Designing a minibinder against a glyoxalase-like protein

The target is the glyoxalase-like domain-containing protein from Thermobispora bispora.

Target sequence: MIEVHTVTFDSHDPYRIARWWSDALGWPMGEGGPEDDEILVERPGGRPHLLFQRVPEGKSVKNRLHLDLRPADRTRDEEVERLIALGATLHEDHRFSDGTGWVVLLDPDGNEFCVCRSDAERAAGPS

Starting binder sequence: GLKEVFRKFIEAAKKYDPDVDAEDYKPRFHDLLLQPGPDSNPAVAALFLENLRAAGAKLQAKLGSPEFDREYREVLGEAEAVYRAAQ

Structure prediction before any mutation:
Amino acid sequence: MIEVHTVTFDSHDPYRIARWWSDALGWPMGEGGPEDDEILVERPGGRPHLLFQRVPEGKSVKNRLHLDLRPADRTRDEEVERLIALGATLHEDHRFSDGTGWVVLLDPDGNEFCVCRSDAERAAGPS
Amino acid sequence: GLKEVFRKFIEAAKKYDPDVDAEDYKPRFHDLLLQPGPDSNPAVAALFLENLRAAGAKLQAKLGSPEFDREYREVLGEAEAVYRAAQ
């Protein structure tokens, strides 16, 4: 058996983006500081974690891999508002009047990720 | 463009099937709509059209609705126009 240990992101400033993801997910940061080349954001209860690694290049094209996030204790729309207030950018809005759909945000490094309805919202169905 | 076509397809689907969940179409459409300049990219427009035909045919097979089929074909025509313009 093999497990996903981390989802790994490349960044010009891994400490800065790791702090953002730690705040966004509520996951603690691992040891390290602004000058380190790798920073871990640790998922409570076990892997996968997020790992942020320093690289010299910036992002030039859309990613071919992205995180799909579901809020645990908020609605999708509340979570979208919270993440934008933390520094995410609204990139694409695919929400519909019946409450279904998803939102594409960018993290402060410009990585795309999606915010989907919570499990509670999906169980309640379209409105 | 293709974003508007996608939205029109979902609205048409919901009109005739209230159980339609737009998130079920995310795997077929999300990446294509995120491409740079999707309306002017021939490969993106072609794959979008292919995915729209598959999604529409599947839903029509479920519904058997002439009304849905008529609206879906109008939306498909718009996708075909975007595809032709991208060539």

Every structure here, and the effect of every edit, is inferred from computer predictions rather than measured.

1. Can the G77A variant out-bind the starting binder in the model? Result: No, the two are predicted to tie. Position 77 lies in the binder's fourth helix and makes no lasting contact with the target as either glycine or alanine. Alanine generally suits a helix better, but that brings no evident gain here, even though binder L33 now rests against target H94. The starting binder remains the parent sequence, the best so far and the base for the next edit.

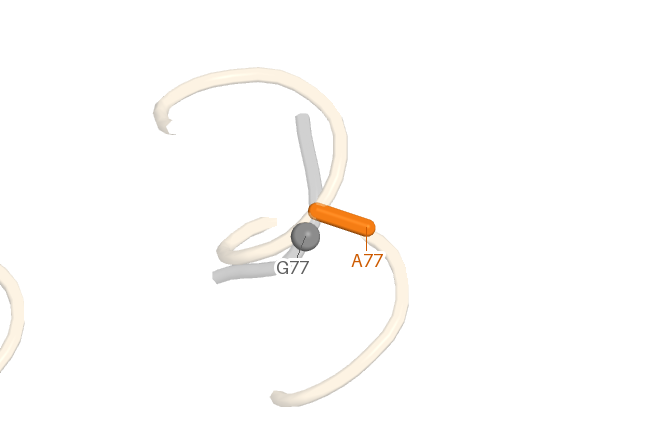
G77A has no target residue near enough to draw; in the close-ups, old side chains are gray, new ones orange and target residues blue. Each close-up shows one of several predicted models, with close polar atoms joined by dashes; some don't hold up in repeat predictions, and the text doesn't count them.

2. In which direction does D21E push predicted binding? Result: Upward. In the loop before the binder's second helix, D21 lies against target T100 and forms salt bridges with target R117 and R122. The longer glutamate keeps T100 and R117, gives up R122 and reaches target P126. Binder A22 and E23 also settle against T100, with A22 adding a backbone hydrogen bond, while binder K26 loses target H66 and C114 and binder L34 loses target E92. The extra reach may seat this region better while preserving its negative charge. D21E joins the parent sequence.

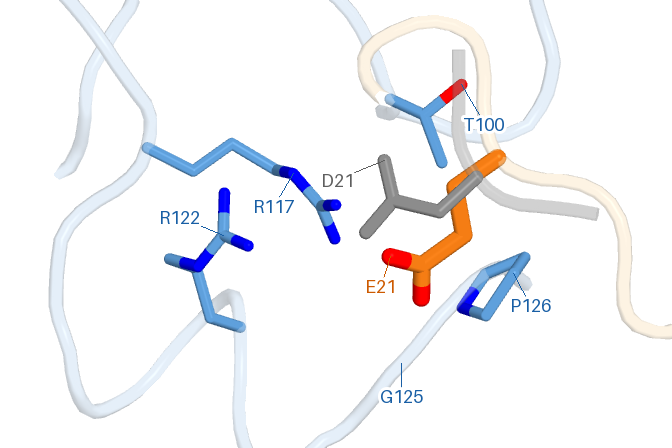
D21E is shown with target T100, R117, R122, G125 and P126.

3. Is predicted binding lower or higher after K14H and E23Y together? Result: Much lower, and the model finds no reliable placement for the binder. In the parent sequence, K14 in the first helix touches target F96, pairs with D98 and hydrogen bonds to T100. Binder E23, in the second helix, lies against target T100 and G101, hydrogen bonds to the G101 backbone and pairs with R117. Histidine and tyrosine are unlikely to reproduce those salt bridges, but either edit could be responsible. Neither is kept.

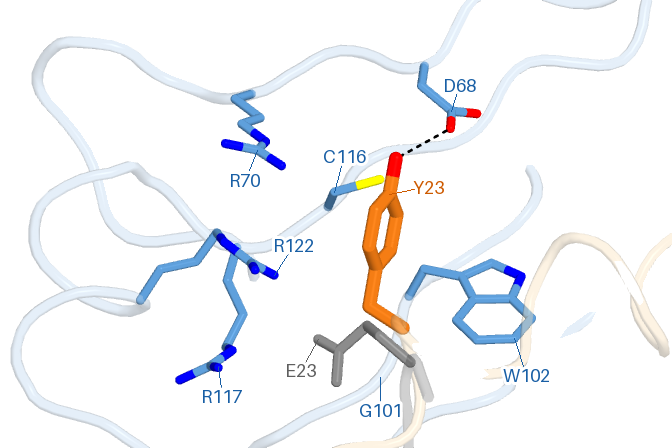
E23Y is shown with target D68, R70, G101, W102, C116, R117 and R122.

4. Does the model see any binding benefit from H30Y? Result: No predicted benefit, and no harm. H30, in the binder's second helix, leans on target H66 and hydrogen bonds to W102. Tyrosine hydrogen bonds to H66 instead and extends to target V104 and C114, while binder L34 regains target E92. Both rings combine a flat surface with a polar group, so one set of contacts may simply substitute for the other. The parent sequence keeps H30.

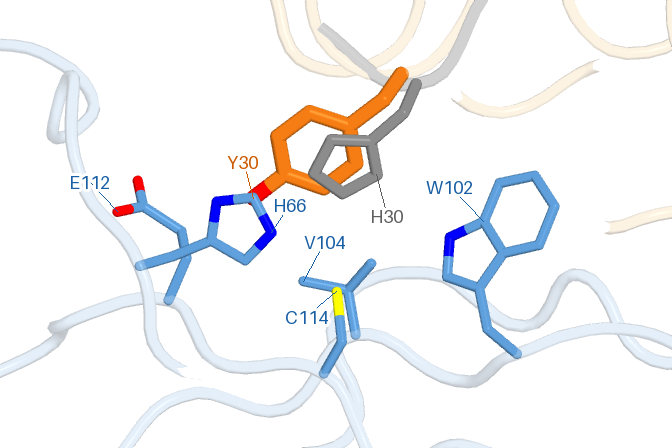
H30Y is shown with target H66, W102, V104, E112 and C114.

5. Compare the variant carrying F6V and E23N with the parent sequence: which is expected to bind more tightly? Result: The parent sequence, by a wide margin. The variant has no dependable docked arrangement. F6, in the binder's first helix, normally sits against the rings of target F96 and W102, and valine offers much less surface. Asparagine at binder position 23 is shorter than glutamate and has no charge to offer target R117. Either loss could matter, and both edits are dropped.

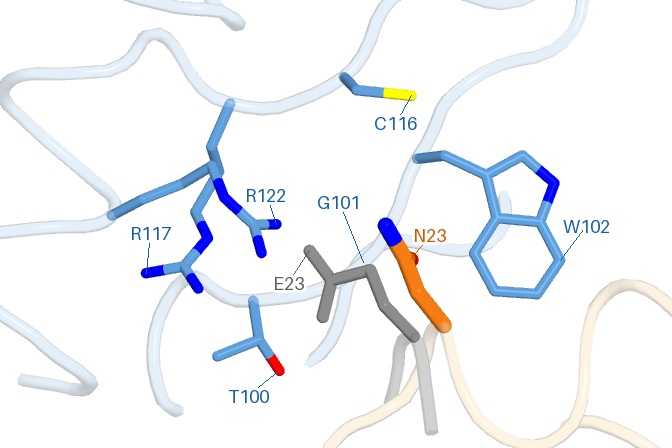
E23N is shown with target T100, G101, W102, C116, R117 and R122.

6. Could V20I give the binder a tighter hold on the target? Result: No, the predicted hold stays similar. V20, in the loop between the binder's first two helices, only grazes target D98 and P126, and isoleucine does the same. Both side chains are hydrophobic and branch close to the backbone, so they probably support the loop in much the same way. V20 stays.

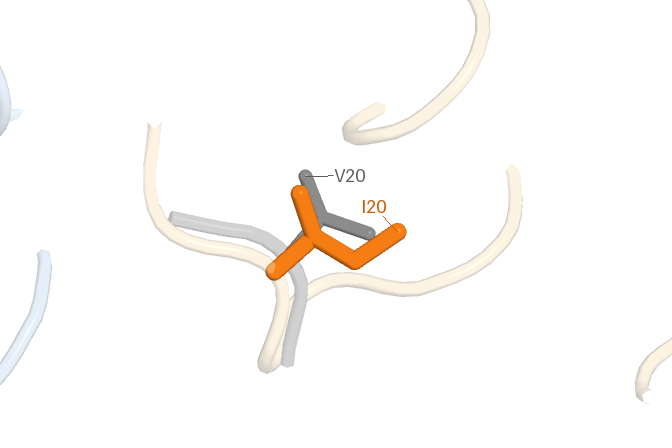
V20I is shown with no target residue close enough to draw.

7. Can the Y16L variant out-bind the parent sequence in the model? Result: No, it is predicted to fall short. Position 16 belongs to the binder's first helix, and neither tyrosine nor leucine keeps in contact with the target, so the interface contacts do not explain the decline. The tyrosine may help the binder hold its own shape. It is retained.

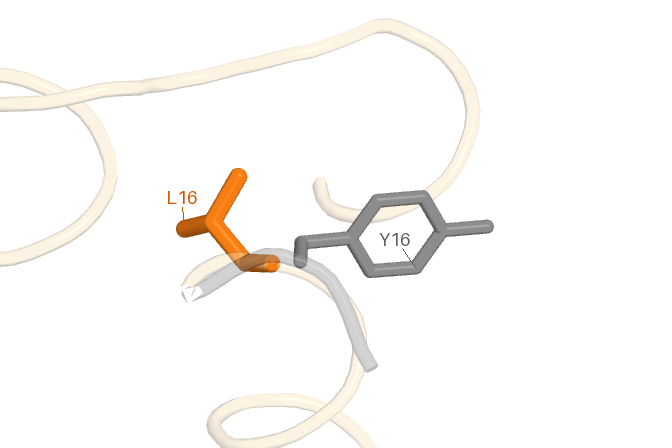
Y16L is shown with no target residue close enough to draw.

8. In which direction do A22I and E23N together push predicted binding? Result: Sharply downward, with the binder's position on the target left uncertain. A22, at the start of the binder's second helix, nestles against target F96 and T100, and its backbone hydrogen bonds to T100. Isoleucine may crowd that spot, while asparagine again removes the charge facing target R117. Suspicion gathers around binder position 23, but it has so far changed only alongside other edits. The parent sequence stands.

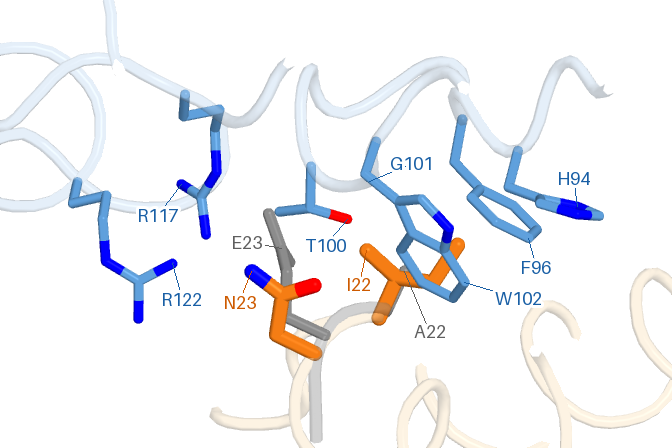
The variant with E23N and A22I is laid onto the earlier design's pose, with target H94, F96, T100, G101, W102, R117 and R122.

9. Is predicted binding lower or higher after F6I? Result: Far lower, and the model cannot settle on a bound arrangement. Here binder position 6 changes alone, so this edit is enough to cause the loss. Isoleucine is hydrophobic, yet it lacks the broad, flat ring that phenylalanine lays against target F96 and W102. Size and shape appear to matter as well as oiliness, which also fits the earlier design containing F6V. F6 is kept.

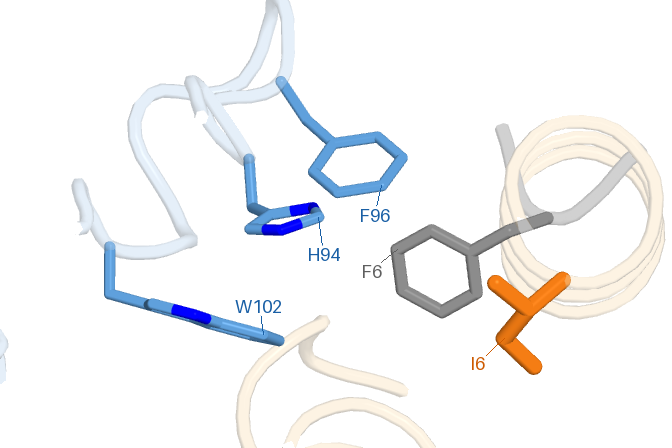
F6I is shown with target H94, F96 and W102.

10. Does the model see any binding benefit from V20G? Result: None; it is predicted to be a serious liability. Glycine in this binder loop still brushes target P126 and loses only a faint touch on D98, too little to explain the drop. Since isoleucine is tolerated here, a likelier reason is that a branched hydrophobic side chain steadies the loop leading to binder E21, A22 and E23, whereas glycine lets it flex. The edit is discarded.

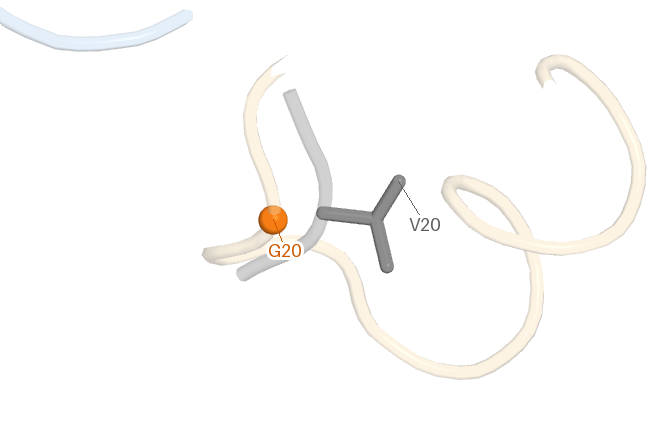
V20G is shown with no target residue close enough to draw.

11. Compare the L34Y variant with the parent sequence: which is expected to bind more tightly? Result: The parent sequence, and by far. L34, at the end of the binder's second helix, rests on target K62. Tyrosine keeps that contact and spreads onto target H91, E92 and E112. Binder Q35 also reaches K62, and binder H30 shifts its packing from target H66 to W102. The added contacts do not account for the outcome, though the larger ring may strain the fit. L34 remains.

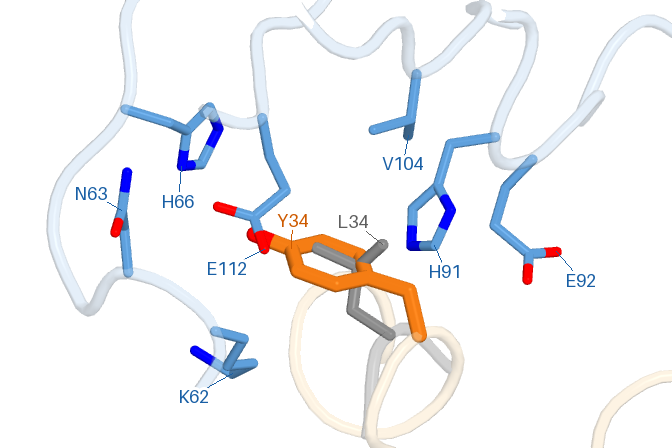
L34Y is shown with target K62, N63, H66, H91, E92, V104 and E112.

12. Could K3R and D31G together give the binder a tighter hold on the target? Result: Yes, a tighter hold is predicted. In the binder's first helix, R3 preserves the lysine's salt bridge to target E92 and also packs against that residue, perhaps thanks to arginine's broader charged tip. In the second helix, G31 gives up the aspartate's salt bridge to target K62 and makes no stable contact, while binder H30 gains packing on target W102. The K62 salt bridge is evidently dispensable in this combination, but the credit cannot be assigned to either edit. Both enter the parent sequence.

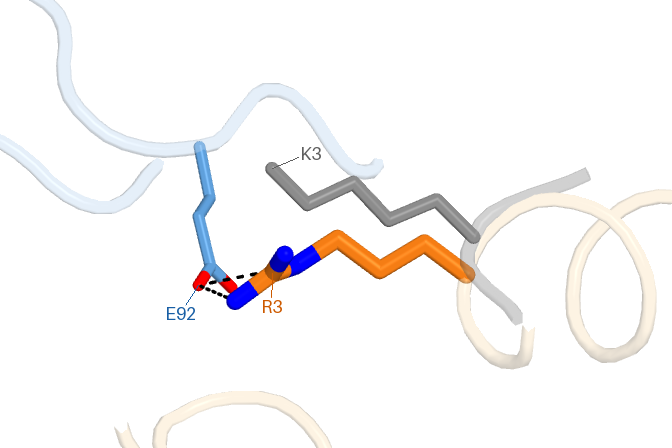
K3R is shown with target E92.

13. Can the S65N variant out-bind the parent sequence in the model? Result: No, the prediction is a tie. Position 65 lies in a binder loop, and neither serine nor asparagine engages the target. Exchanging one small polar side chain for another away from the interface probably leaves the binding surface undisturbed. S65 stays.

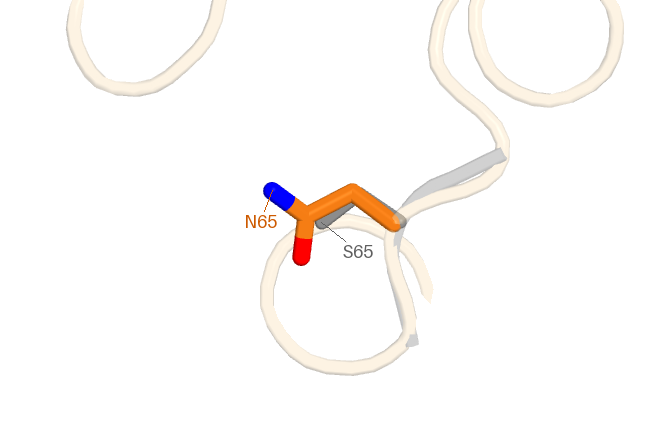
S65N is shown with no target residue close enough to draw.

14. In which direction do R7W and E21Y together push predicted binding? Result: Steeply downward, and no trustworthy complex emerges. R7, in the binder's first helix, hydrogen bonds to the backbone of target D93 and R95 and lies along F96. Tryptophan is unlikely to match that flexible reach. Tyrosine at binder position 21 removes the charge that pairs with target R117. Both edits put a bulky ring in place of a charged side chain, and their effects cannot be separated. Neither is carried forward.

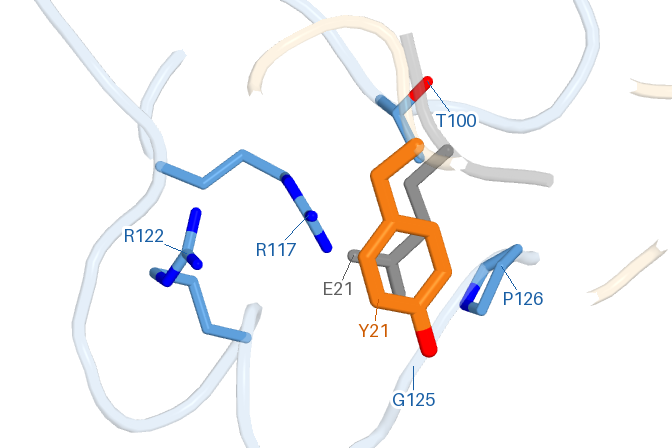
E21Y is shown with target T100, R117, R122, G125 and P126.

15. Is predicted binding lower or higher after K14I? Result: Higher. Isoleucine surrenders the lysine's salt bridge to target D98 and its hydrogen bond to T100, but still packs against F96 and D98. One turn back along the helix, binder E11 now meets target S97 and hydrogen bonds to both its side chain and its backbone. A compact hydrophobic residue may fit beside F96 better and let this target loop settle against the helix. The gain also shows that the earlier design containing K14H need not have suffered from losing the lysine's charge. K14I joins the parent sequence.

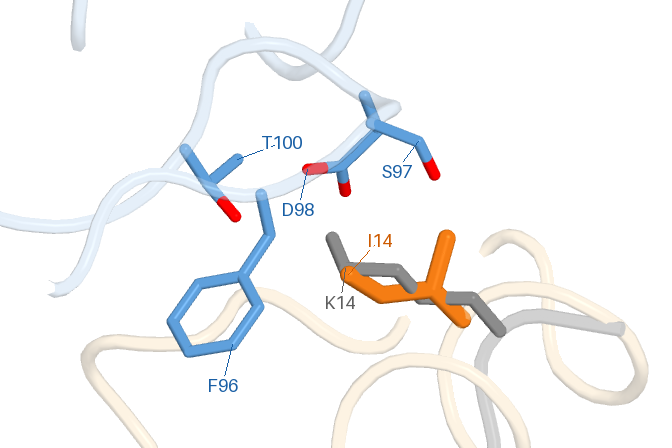
K14I is shown with target F96, S97, D98 and T100.

16. Does the model see any binding benefit from L33F? Result: None; it is a predicted liability. L33, in the binder's second helix, only skims target E92 and H94, whereas phenylalanine presses against both. Binder L34 gains a backbone hydrogen bond to target H91 and touches V104, while binder Q35 loses target K62. The contacts give no clear reason for the decline, although the ring may nudge this helix end out of its preferred position. L33 is retained.

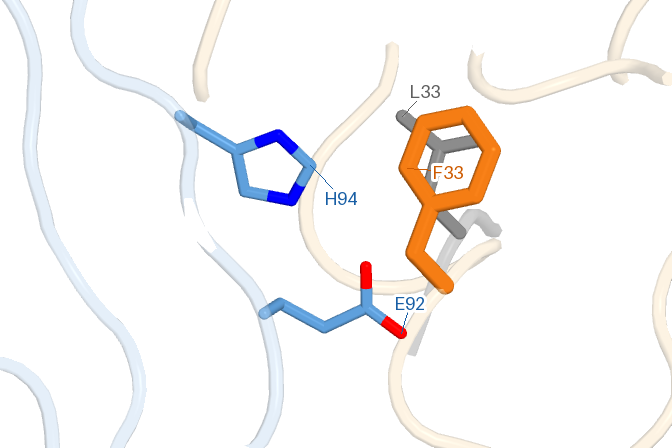
L33F is shown with target E92 and H94.

17. Compare the A22L variant with the parent sequence: which is expected to bind more tightly? Result: The parent sequence, by a large margin. Leucine still touches target F96 and T100, but the backbone hydrogen bond to T100 disappears. Binder E21 loses both T100 and its salt bridge to target R117, and binder R7 comes away from F96, with only binder L34 gaining a contact, on target V104. The larger side chain seems to wedge the surfaces apart, a reading consistent with the design containing A22I. A22 stays.

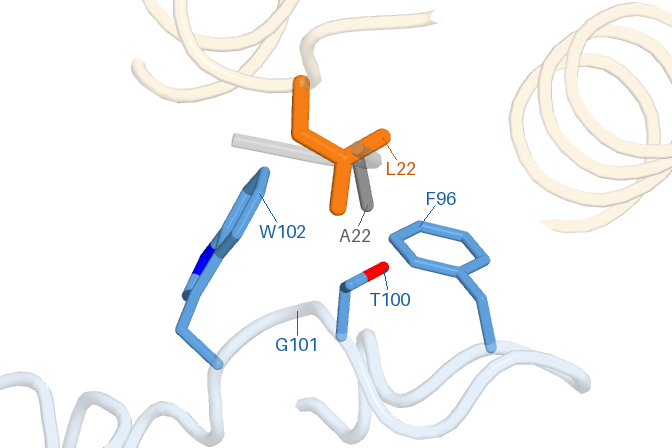
A22L is shown with target F96, T100, G101 and W102.

18. Could E23Q give the binder a tighter hold on the target? Result: No, the predicted hold is much looser. In the current parent sequence, E23 pairs with target R117 and R122, hydrogen bonds to the G101 backbone and lies against T100 and G101. Glutamine is nearly the same size but neutral, and retains only the packing on G101. This points to the negative charge as the key feature, and fits the losses in the designs containing E23Y and E23N. E23 is kept.

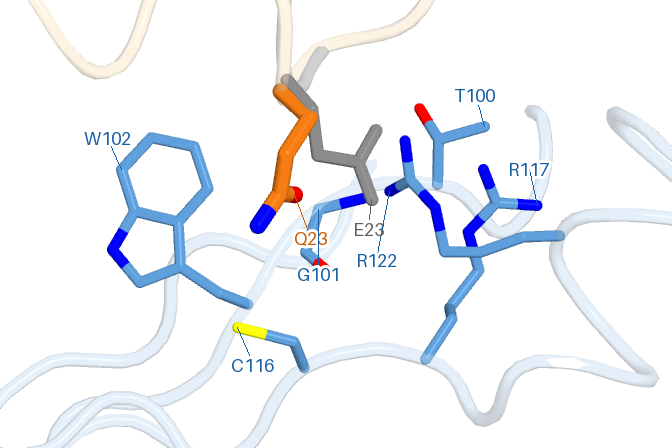
E23Q is shown with target T100, G101, W102, C116, R117 and R122.

The best design overall carries K3R, K14I, D21E and D31G. It is predicted to bind far better than the starting binder, and its interface is modelled with confidence.

Final binder sequence: GLREVFRKFIEAAIKYDPDVEAEDYKPRFHGLLLQPGPDSNPAVAALFLENLRAAGAKLQAKLGSPEFDREYREVLGEAEAVYRAAQ

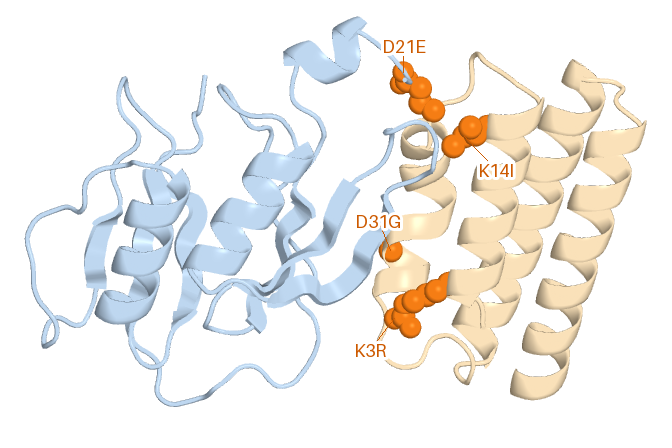
The final complex shows the target in pale blue and the binder in pale orange, with side chains that differ from the start as orange spheres.

What, then, does this target want from a binder? The predictions favor a close hydrophobic fit around target F96 and W102, with an aromatic ring at binder position 6, supported by I10 and a compact I14. They favor acidic side chains facing target R117 and R122, above all binder E23, with glutamate preferred to aspartate at 21. Between these, binder position 22 does best as a small alanine, whose backbone can approach target T100.

Around that center, the favored design sets binder R3 against target E92, R7 against the backbone of D93 and R95, E11 against S97 and K26 against D68, although none of these is tested alone. Binder position 30 accepts histidine or tyrosine near target H66.

The predictions argue against neutralizing binder E23, shrinking F6, enlarging A22 or placing aromatic rings at 33 and 34, even where that adds contacts. They also favor keeping Y16 and a branched hydrophobic residue at 20, which hardly meet the target but may hold the binding surface in shape.